A nanobody against a Bosea DUF6968 protein

The nanobody covers a helical face of its target, a DUF6968 domain-containing protein from Bosea, together with the neighbouring strands and loops. Every structure and binding effect here comes from computer prediction, not measurement.

Target: MIIIQRSLTYKVAAASVEIPITVHLPQHGKHDWSCAYDIAWPDGTRHGFGYGIDSTQALLLALHAIGTDIYTSDYHQSGQLYWERPGQGYGFPVPRTIRDLLIGEDARLFG

Starting nanobody: DVQLVESGGGLVQPGGSLRLSCAASESISHNNLLAWYRQGPGEQRELVAVINSGGRPGYADSVKGRFTISRDNAKNMVYLLMSNLRPEDTAVYYCNRFFGFPWGQGTQVTVSS

Predicted structure:
């Protein structure tokens, strides 16, 4: 069950491609909670999780995982990926110790 | 649940090098983000390096240029090559999925003259 959606824009040659990001309803697992996310990159969808002792922490860490996933991707490194406007970040946080990866509004809001 | 076992820690002098290894009990090819963390005396566990399966690694400011994270999905291994070690790098080092559970025992790194 999808609970959060956002699309990024990735420029390729003369065109733009939408990159859907989806977050699913947190689920109680064997030892903890997990919150699945997907990033639909052009070369294949990436699947990841946030984990937590409750649904809130799993969701929060899923958002941090998404930010980390984006900022360590070749798509970000290309300089051709954006949300709303180039250079303004993507609206997802990262863990404190790697917050220097953040750009634009991400750095102001989460840095 | 994936079990990750850390090894390769030890006592080294300042300026020395160590390679930490992390063996997974199951395939890690489906885990997009894998990371190394550390916990110093009296401190909370913090992320030091992260690696995306298809992209570039990320590093904490305190270790940039000195540490290199890598992964070998075929061998179910994650590595942390630590160079130019400093006393403040002394900690128990942990390998895990992105803030996943459970945590392993860790491997102690002690940098002292």
């Amino acid at each position: 069950m999808i609970i959060i959606q956002r699309s990024l824009t990735y420029k390729v040659a003369a065109a733009s491609v939408e990159i859907p990001i989806t977050v699913h309803l947190p689920q109680h697992g064997k030892h903890d909670w997990s919150c699945a996310y997907d990033i639909a990159w052009p070369d294949g969808t990436r699947h990841g999780f946030g984990y937590g002792i409750d649904s809130t922490q799993a969701l929060l860490l899923a958002l941090h995982a998404i930010g980390t996933d984006i900022y360590t991707s070749d798509y970000h490194q290309s300089g051709q990926l954006y949300w709303e406007r180039p250079g303004q970040g993507y609206g997802f946080p990262v863990p404190r110790t790697i917050r220097d990866l953040l750009i634009g509004e991400d750095a102001r809001l989460f840095g | 649940d994936v079990q990750l076992v850390e090894s390769g820690g030890g006592l080294v002098q300042p300026g020395g090098s160590l390679r930490l290894s992390c063996a997974a009990s199951e395939s890690i090819s489906h885990n997009n983000l894998l990371a190394w963390y550390r916990q110093g005396p009296g401190e909370q566990r913090e992320l030091v390096a992260v690696i995306n399966s298809g992209g570039r690694p990320g590093y904490a400011d305190s270790v940039k240029g000195r540490f290199t994270i890598s992964r070998d999905n075929a061998k179910n291994m994650v590595y942390l090559l630590m160079s130019n070690l400093r006393p403040e790098d002394t900690a128990v080092y942990y390998c895990n999925r992105f803030f996943g559970f459970p945590w392993g025992q860790g491997t102690q790194v002690t940098v002292s003259s």

Numbering is sequential along each chain, without an antibody scheme. Residues are the nanobody's unless marked as the target's. Each variant is built on and compared with the template, the best design so far.

1. Arg56 rests on target Gln77, Phe98 on target His64, Ala65, Thr68 and Pro95, and Phe99 on target Leu61 and Pro95. True or false: leucine, methionine and glycine in their respective places improve predicted binding? False; the variant is far worse, with no reliable pose. Removing both CDR3 rings may strip away a hydrophobic anchor.

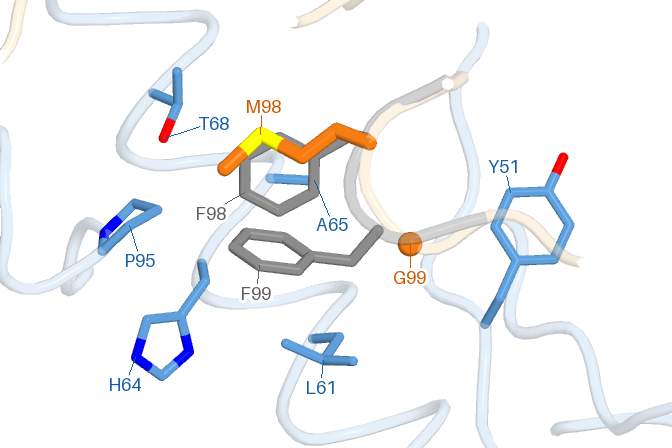
Met98 and Gly99, overlaid on the template's pose near target Leu61, His64 and Pro95, with old side chains gray, new ones orange and target residues blue. Throughout, dashed lines are the polar contacts of just the one model drawn; the text goes by what most predictions agree on, which may be fewer bonds.

2. Ser29 has no lasting contact, while Arg56 lies against target Gln77. Do alanine in place of Ser29 and lysine in place of Arg56 favour or disfavour predicted binding? They strongly disfavour it. The model finds no dependable pose, and the contacts do not explain why such mild mutations cost so much.

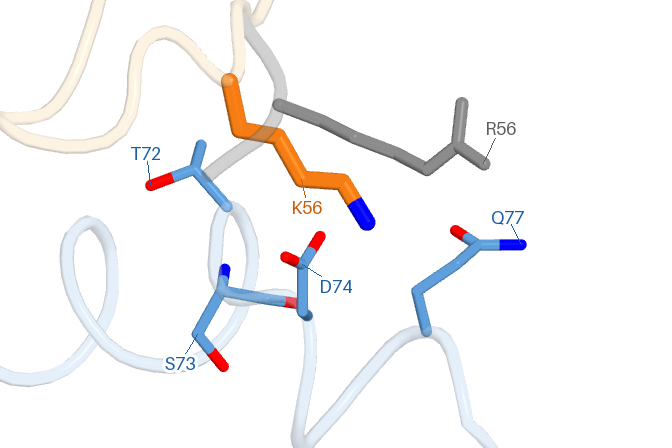
Lysine in place of Arg56, overlaid on the template's pose near target Asp74 and Gln77.

3. Val50 touches target Thr68, and Phe99 target Leu61 and Pro95. Is predicted complex formation helped by phenylalanine in place of Val50 and isoleucine in place of Phe99? No, it is heavily disfavoured, and the pose becomes uncertain. The new ring may crowd the helix, or isoleucine may cover too little surface.

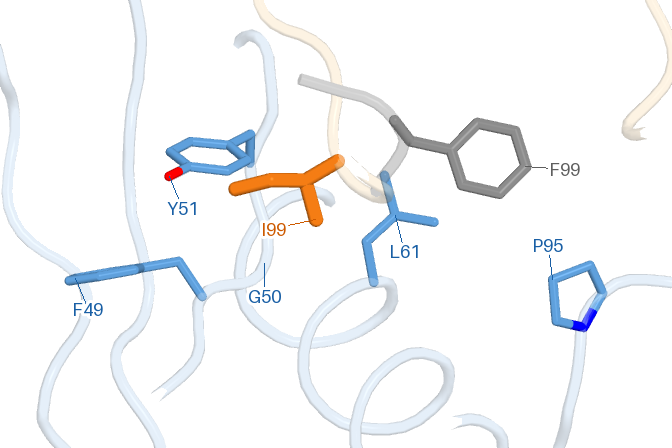
Isoleucine in place of Phe99, overlaid on the template's pose near target Leu61 and Pro95.

4. Arg56 contacts target Gln77, Arg97 hydrogen-bonds to target Tyr51, and Phe99 meets target Leu61 and Pro95. With asparagine, methionine and valine in their respective places, is the predicted binder better, worse or equivalent? Far worse, with no trustworthy pose. Losing a hydrogen-bond donor and a ring could both matter.

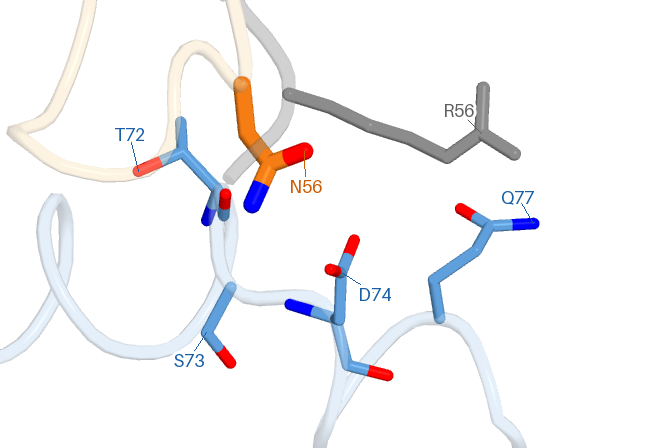
Asparagine in place of Arg56, overlaid on the template's pose near target Asp74 and Gln77.

5. Gly58 grazes target Thr72, Ile98 and Leu101, while Phe101 lies on target Asp32, Tyr51 and Gly52. True or false: alanine in place of Gly58 and leucine in place of Phe101 improve predicted binding? True, and this becomes the template. Ala58 packs against target Leu101, perhaps filling a small hydrophobic gap, while the nanobody's Leu101 keeps target Asp32 and Gly52.

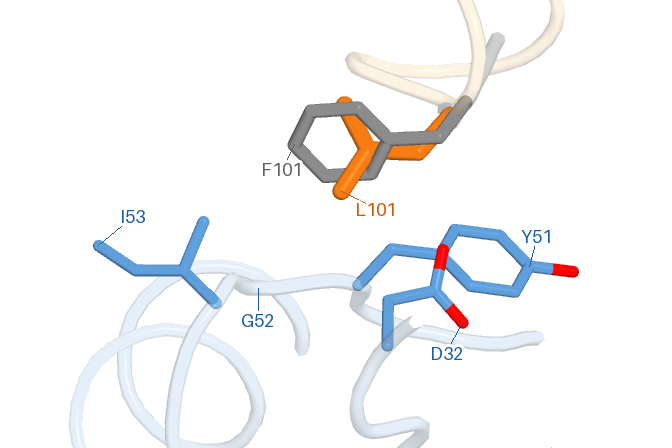
Leucine in place of Phe101, beside target Asp32, Tyr51 and Gly52.

6. Gly54 has no steady partner; Arg56 now contacts target Thr72 and Gln77 and pairs with target Asp74. Do aspartate in place of Gly54 and lysine in place of Arg56 favour predicted binding? They do, and both are carried forward. Asp54 forms a salt bridge with target Arg46, which loses its hydrogen bond to Ser53, and Lys56 keeps the bridge to target Asp74. Since lysine also features in variant 2, the new charge pair is the likelier cause.

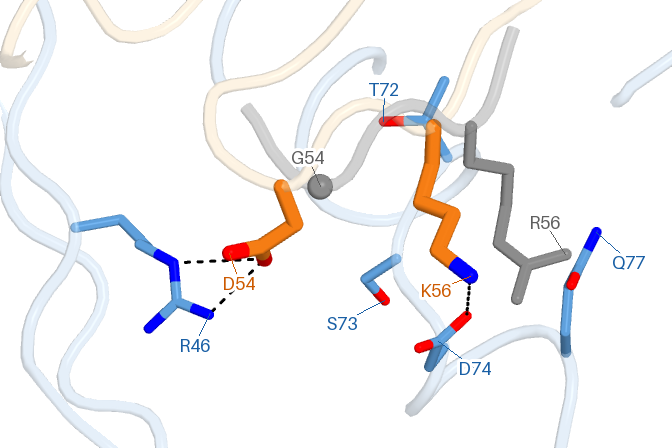
Aspartate in place of Gly54 and lysine in place of Arg56, near target Arg46 and Asp74.

7. Asn52 hydrogen-bonds to target Thr72, and Lys56 pairs with target Asp74. Is predicted complex formation favoured or disfavoured by arginine in place of Asn52 and leucine in place of Lys56? Strongly disfavoured. Arg52 bridges to target Asp69 but sits near the like-charged target Arg46, and Leu56 cannot pair with an acid. The new bridge apparently fails to repay these costs.

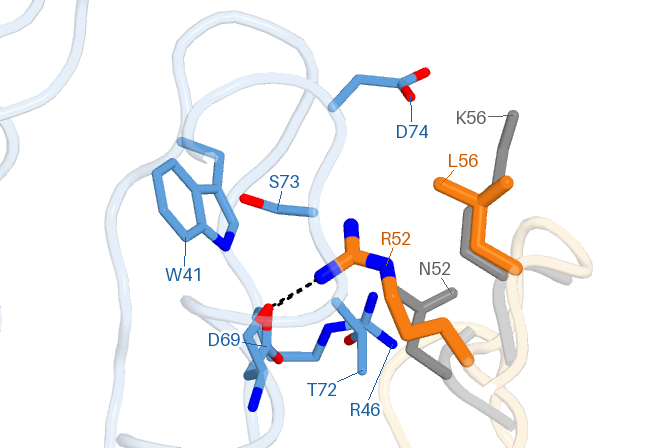
Arginine in place of Asn52 and leucine in place of Lys56, near target Arg46, Asp69 and Asp74.

8. Ser53 only brushes target Arg46, and Pro57 target Thr72. Does alanine in place of each give a better, worse or equivalent predicted binder? About equivalent, so the template stays. Ala53 has no steady contact and Ala57 remains marginal, suggesting that neither original side chain contributes much.

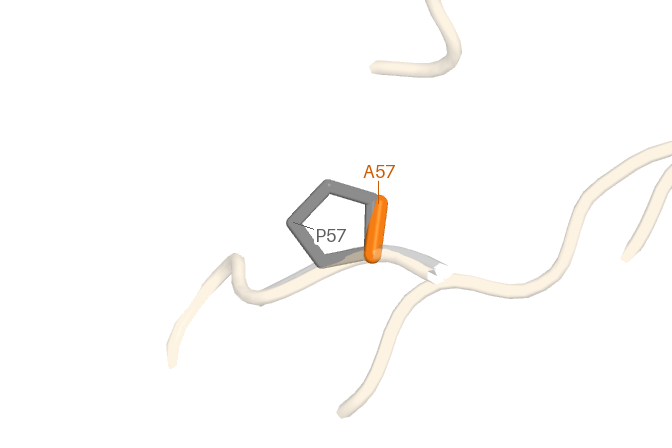
Alanine in place of Pro57, with no target residue close enough to draw.

9. His30 skims target His47, and Gly100 target Tyr51. True or false: glycine in place of His30 and alanine in place of Gly100 improve predicted binding? False; the two designs roughly tie. Gly30 has no stable contact, Ala100 packs against target Tyr51, and Leu101 trades target Gly52 for Ile53, seemingly an even exchange.

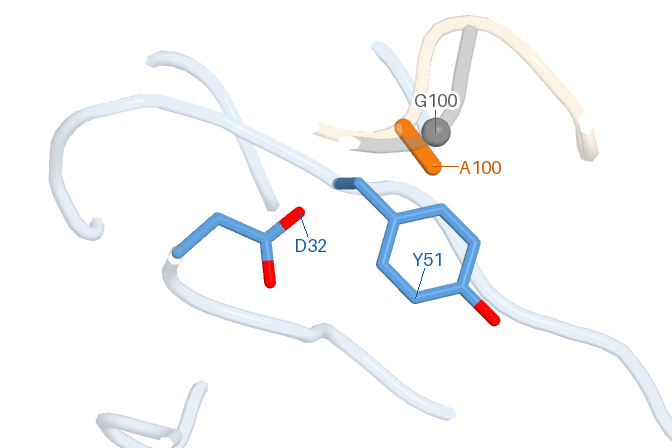
Alanine in place of Gly100, beside target Asp32 and Tyr51.

10. Lys56 pairs with target Asp74, and Arg97 hydrogen-bonds to target Tyr51. Do glutamine in place of Lys56 and tyrosine in place of Arg97 favour or disfavour predicted binding? Neither. Gln56 hydrogen-bonds to target Asp74. Tyr97 hardly reaches target Tyr51, but Asn31 gains a hydrogen bond to it and Asn32 settles against target Arg46, which may compensate.

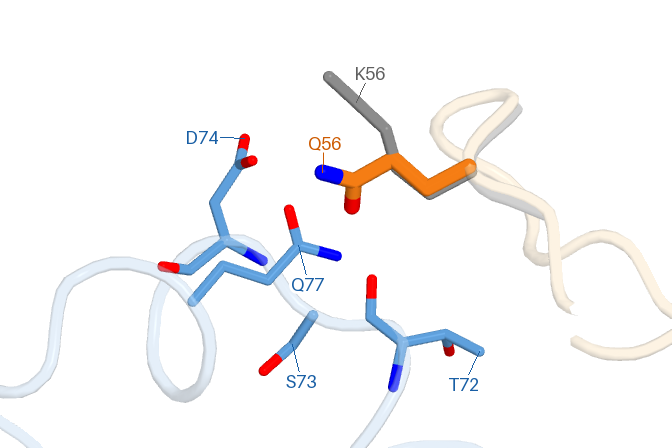
Glutamine in place of Lys56, beside target Thr72 and Asp74.

11. His30, Pro57 and Gly100 lightly touch target His47, Thr72 and Tyr51. Is predicted complex formation favoured by glycine in place of His30 and alanine in place of the other two? It is essentially unaffected. Ala100 again meets target Tyr51, and Asp1 and Leu101 gain hydrogen bonds to target His31 and Asp32. Phe98 loses target Thr68, possibly cancelling these gains.

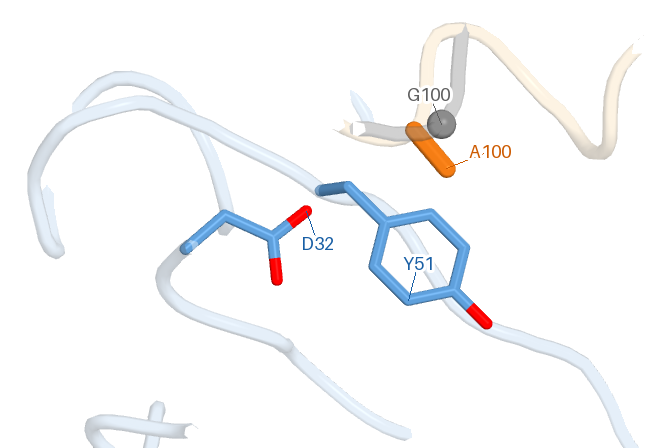
Alanine in place of Gly100, near target Asp32 and Tyr51.

12. Asn52 hydrogen-bonds to target Thr72, Phe99 covers target Leu61 and Pro95, and Leu101 meets target Asp32 and Gly52. With isoleucine in place of Asn52 and tyrosine in place of the other two, is the predicted binder better, worse or equivalent? Far worse. Tyr101 adds hydrogen bonds to target Asp32 and Gln57, but Ile52 cannot replace asparagine's bonds and Tyr99 loses target Pro95. Those losses probably dominate.

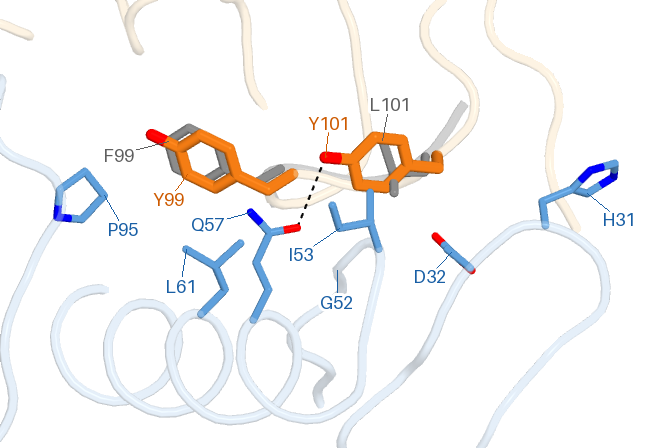
Tyrosine in place of Phe99 and Leu101, near target Asp32, Gln57, Leu61 and Pro95.

13. Asn32 hydrogen-bonds to target Tyr37 and Asp69, Ala58 now just grazes target Thr72 and Leu101, and Phe98 lies across target His64, Ala65, Thr68 and Pro95. True or false: glycine in place of the first two and histidine in place of Phe98 improve predicted binding? False; the variant falls far behind and lacks a credible pose. Glycine forfeits the side-chain bonds, and histidine may be too polar for this patch.

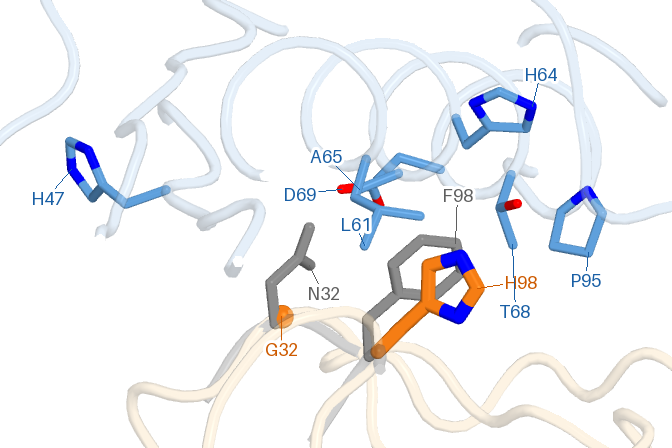
Gly32 and His98, overlaid on the template's pose near target His64, Thr68 and Asp69.

14. Ser53 and Pro57 sit at the fringes of target Arg46 and Thr72. Do glutamate in place of Ser53 and histidine in place of Pro57 favour or disfavour predicted binding? They disfavour it. Glu53 and Asn32 both engage target Arg46 and His57 stays peripheral, but Asn52 loses its hydrogen bonds to target Thr72, which plausibly outweighs the added salt bridge.

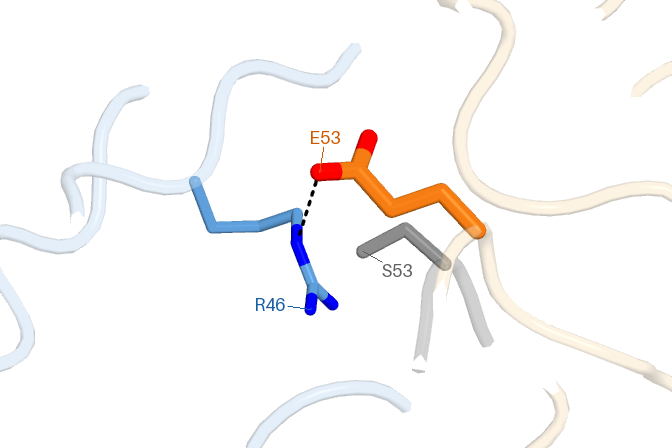
Glutamate in place of Ser53, beside target Arg46.

15. Asn52 bonds to target Thr72, and Phe98 spans target His64, Ala65, Thr68 and Pro95. Is predicted complex formation favoured or disfavoured by serine in place of both? Sharply disfavoured. Ser52 scarcely reaches target Thr72, and Ser98 meets target Tyr51 instead of the helix. Phe99 takes over target His64 and Ala65, apparently without making up the loss.

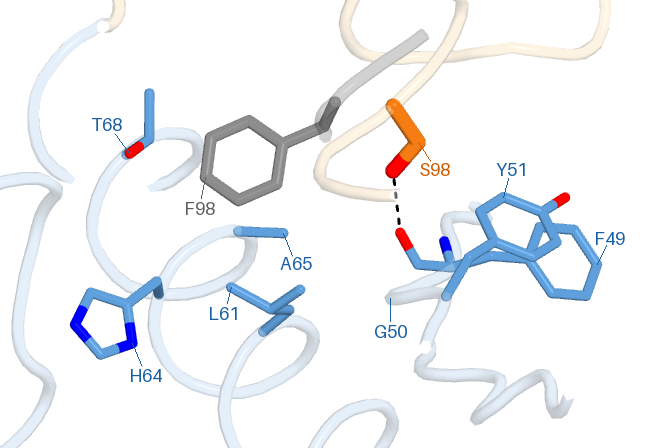
Serine in place of Phe98, near target Tyr51, His64 and Ala65.

16. Ser53 and Gly100 make glancing contact with target Arg46 and Tyr51. Do tyrosine in place of Ser53 and valine in place of Gly100 give a better, worse or equivalent predicted binder? A much worse one. Both now pack against those partners, while Leu101 loses target Gly52. The added bulk may strain the loops, though the contacts do not show it.

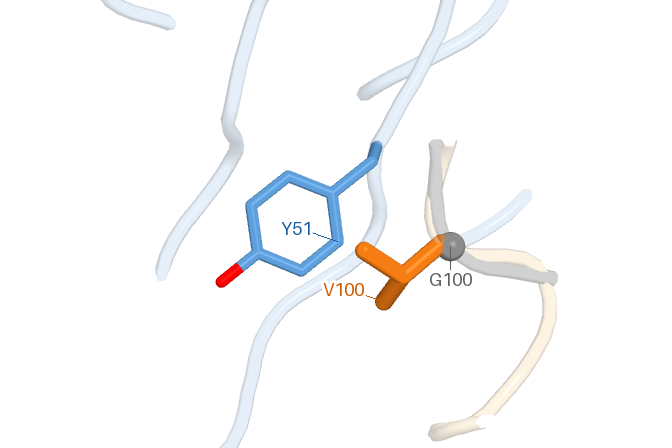
Valine in place of Gly100, beside target Tyr51.

17. Ser53 and Gly100 brush target Arg46 and Tyr51, and Gly55 has no steady contact. True or false: alanine in place of Ser53 and Gly100, with serine in place of Gly55, improves predicted binding? True, and all three enter the template. Ala53 and Ser55 contact little, but Ala100 packs against target Tyr51. Leu101 gives up target Gly52 and gains a backbone hydrogen bond to target Asp32, while Pro102 meets target His31. Both alanines appear in earlier ties, so Ser55 or the combination may be responsible.

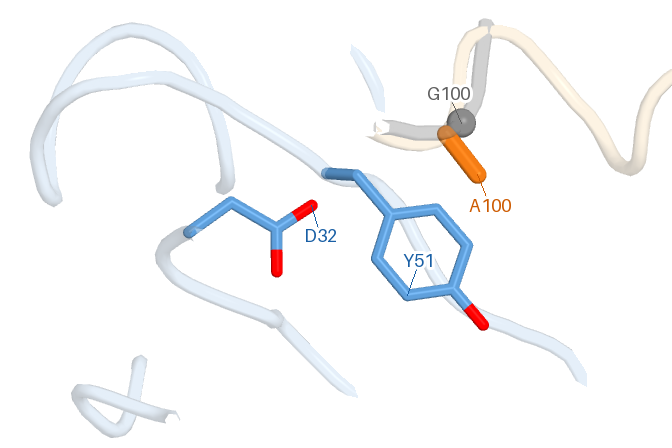
Alanine in place of Gly100, with target Asp32 and Tyr51.

18. Ala53 grazes target Arg46, and Arg97 hydrogen-bonds to target Tyr51. Do glutamine in place of Ala53 and serine in place of Arg97 favour or disfavour predicted binding? They strongly disfavour it. Gln53 gains nothing, Ser97 hardly reaches target Tyr51, and Leu33 loses target Asp69. Unlike in variant 10, no new bond replaces arginine's, which may explain the drop.

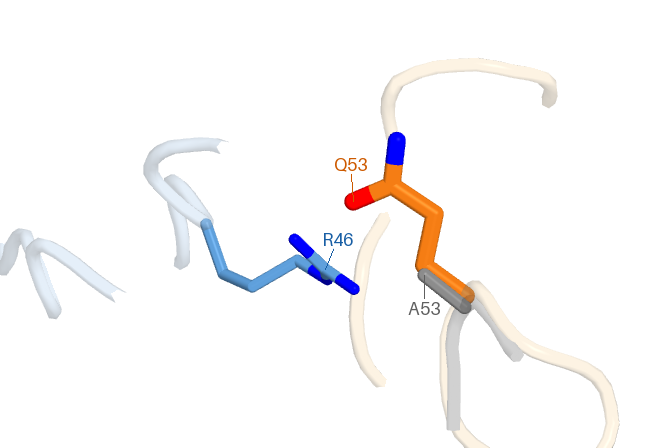
Glutamine in place of Ala53, beside target Arg46.

Variant 17 is the best overall, with a confidently modelled interface and far better predicted binding than the start. It carries Ala53, Asp54, Ser55, Lys56, Ala58, Ala100 and Leu101.

Final nanobody: DVQLVESGGGLVQPGGSLRLSCAASESISHNNLLAWYRQGPGEQRELVAVINADSKPAYADSVKGRFTISRDNAKNMVYLLMSNLRPEDTAVYYCNRFFALPWGQGTQVTVSS

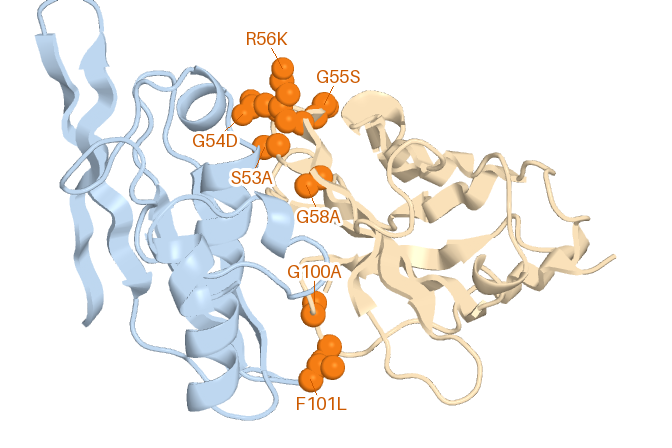
The final complex, with the target pale blue, the nanobody pale orange and mutated side chains as orange spheres.

Because mutations always come in groups, the preferences at single positions are inferences. The predictions favour phenylalanines at 98 and 99 over the target's largely hydrophobic patch of Leu61, His64, Ala65, Thr68 and Pro95. Around it they favour matched polar partners: Asn52 for target Thr72, Asn32 for target Asp69, an acid at 54 for target Arg46, lysine or perhaps glutamine at 56 for target Asp74, and Arg97 or a substitute hydrogen bond for target Tyr51. Small side chains suit 53, 58 and 100, and leucine suits 101. Leu33 on the helix and framework Leu47 on target Pro95 and Ile98 also pack in the interface, but remain untested. The predictions weigh against replacing either phenylalanine, adding bulk at 53 or 100, and gaining a salt bridge at the expense of Asn52's hydrogen bonds.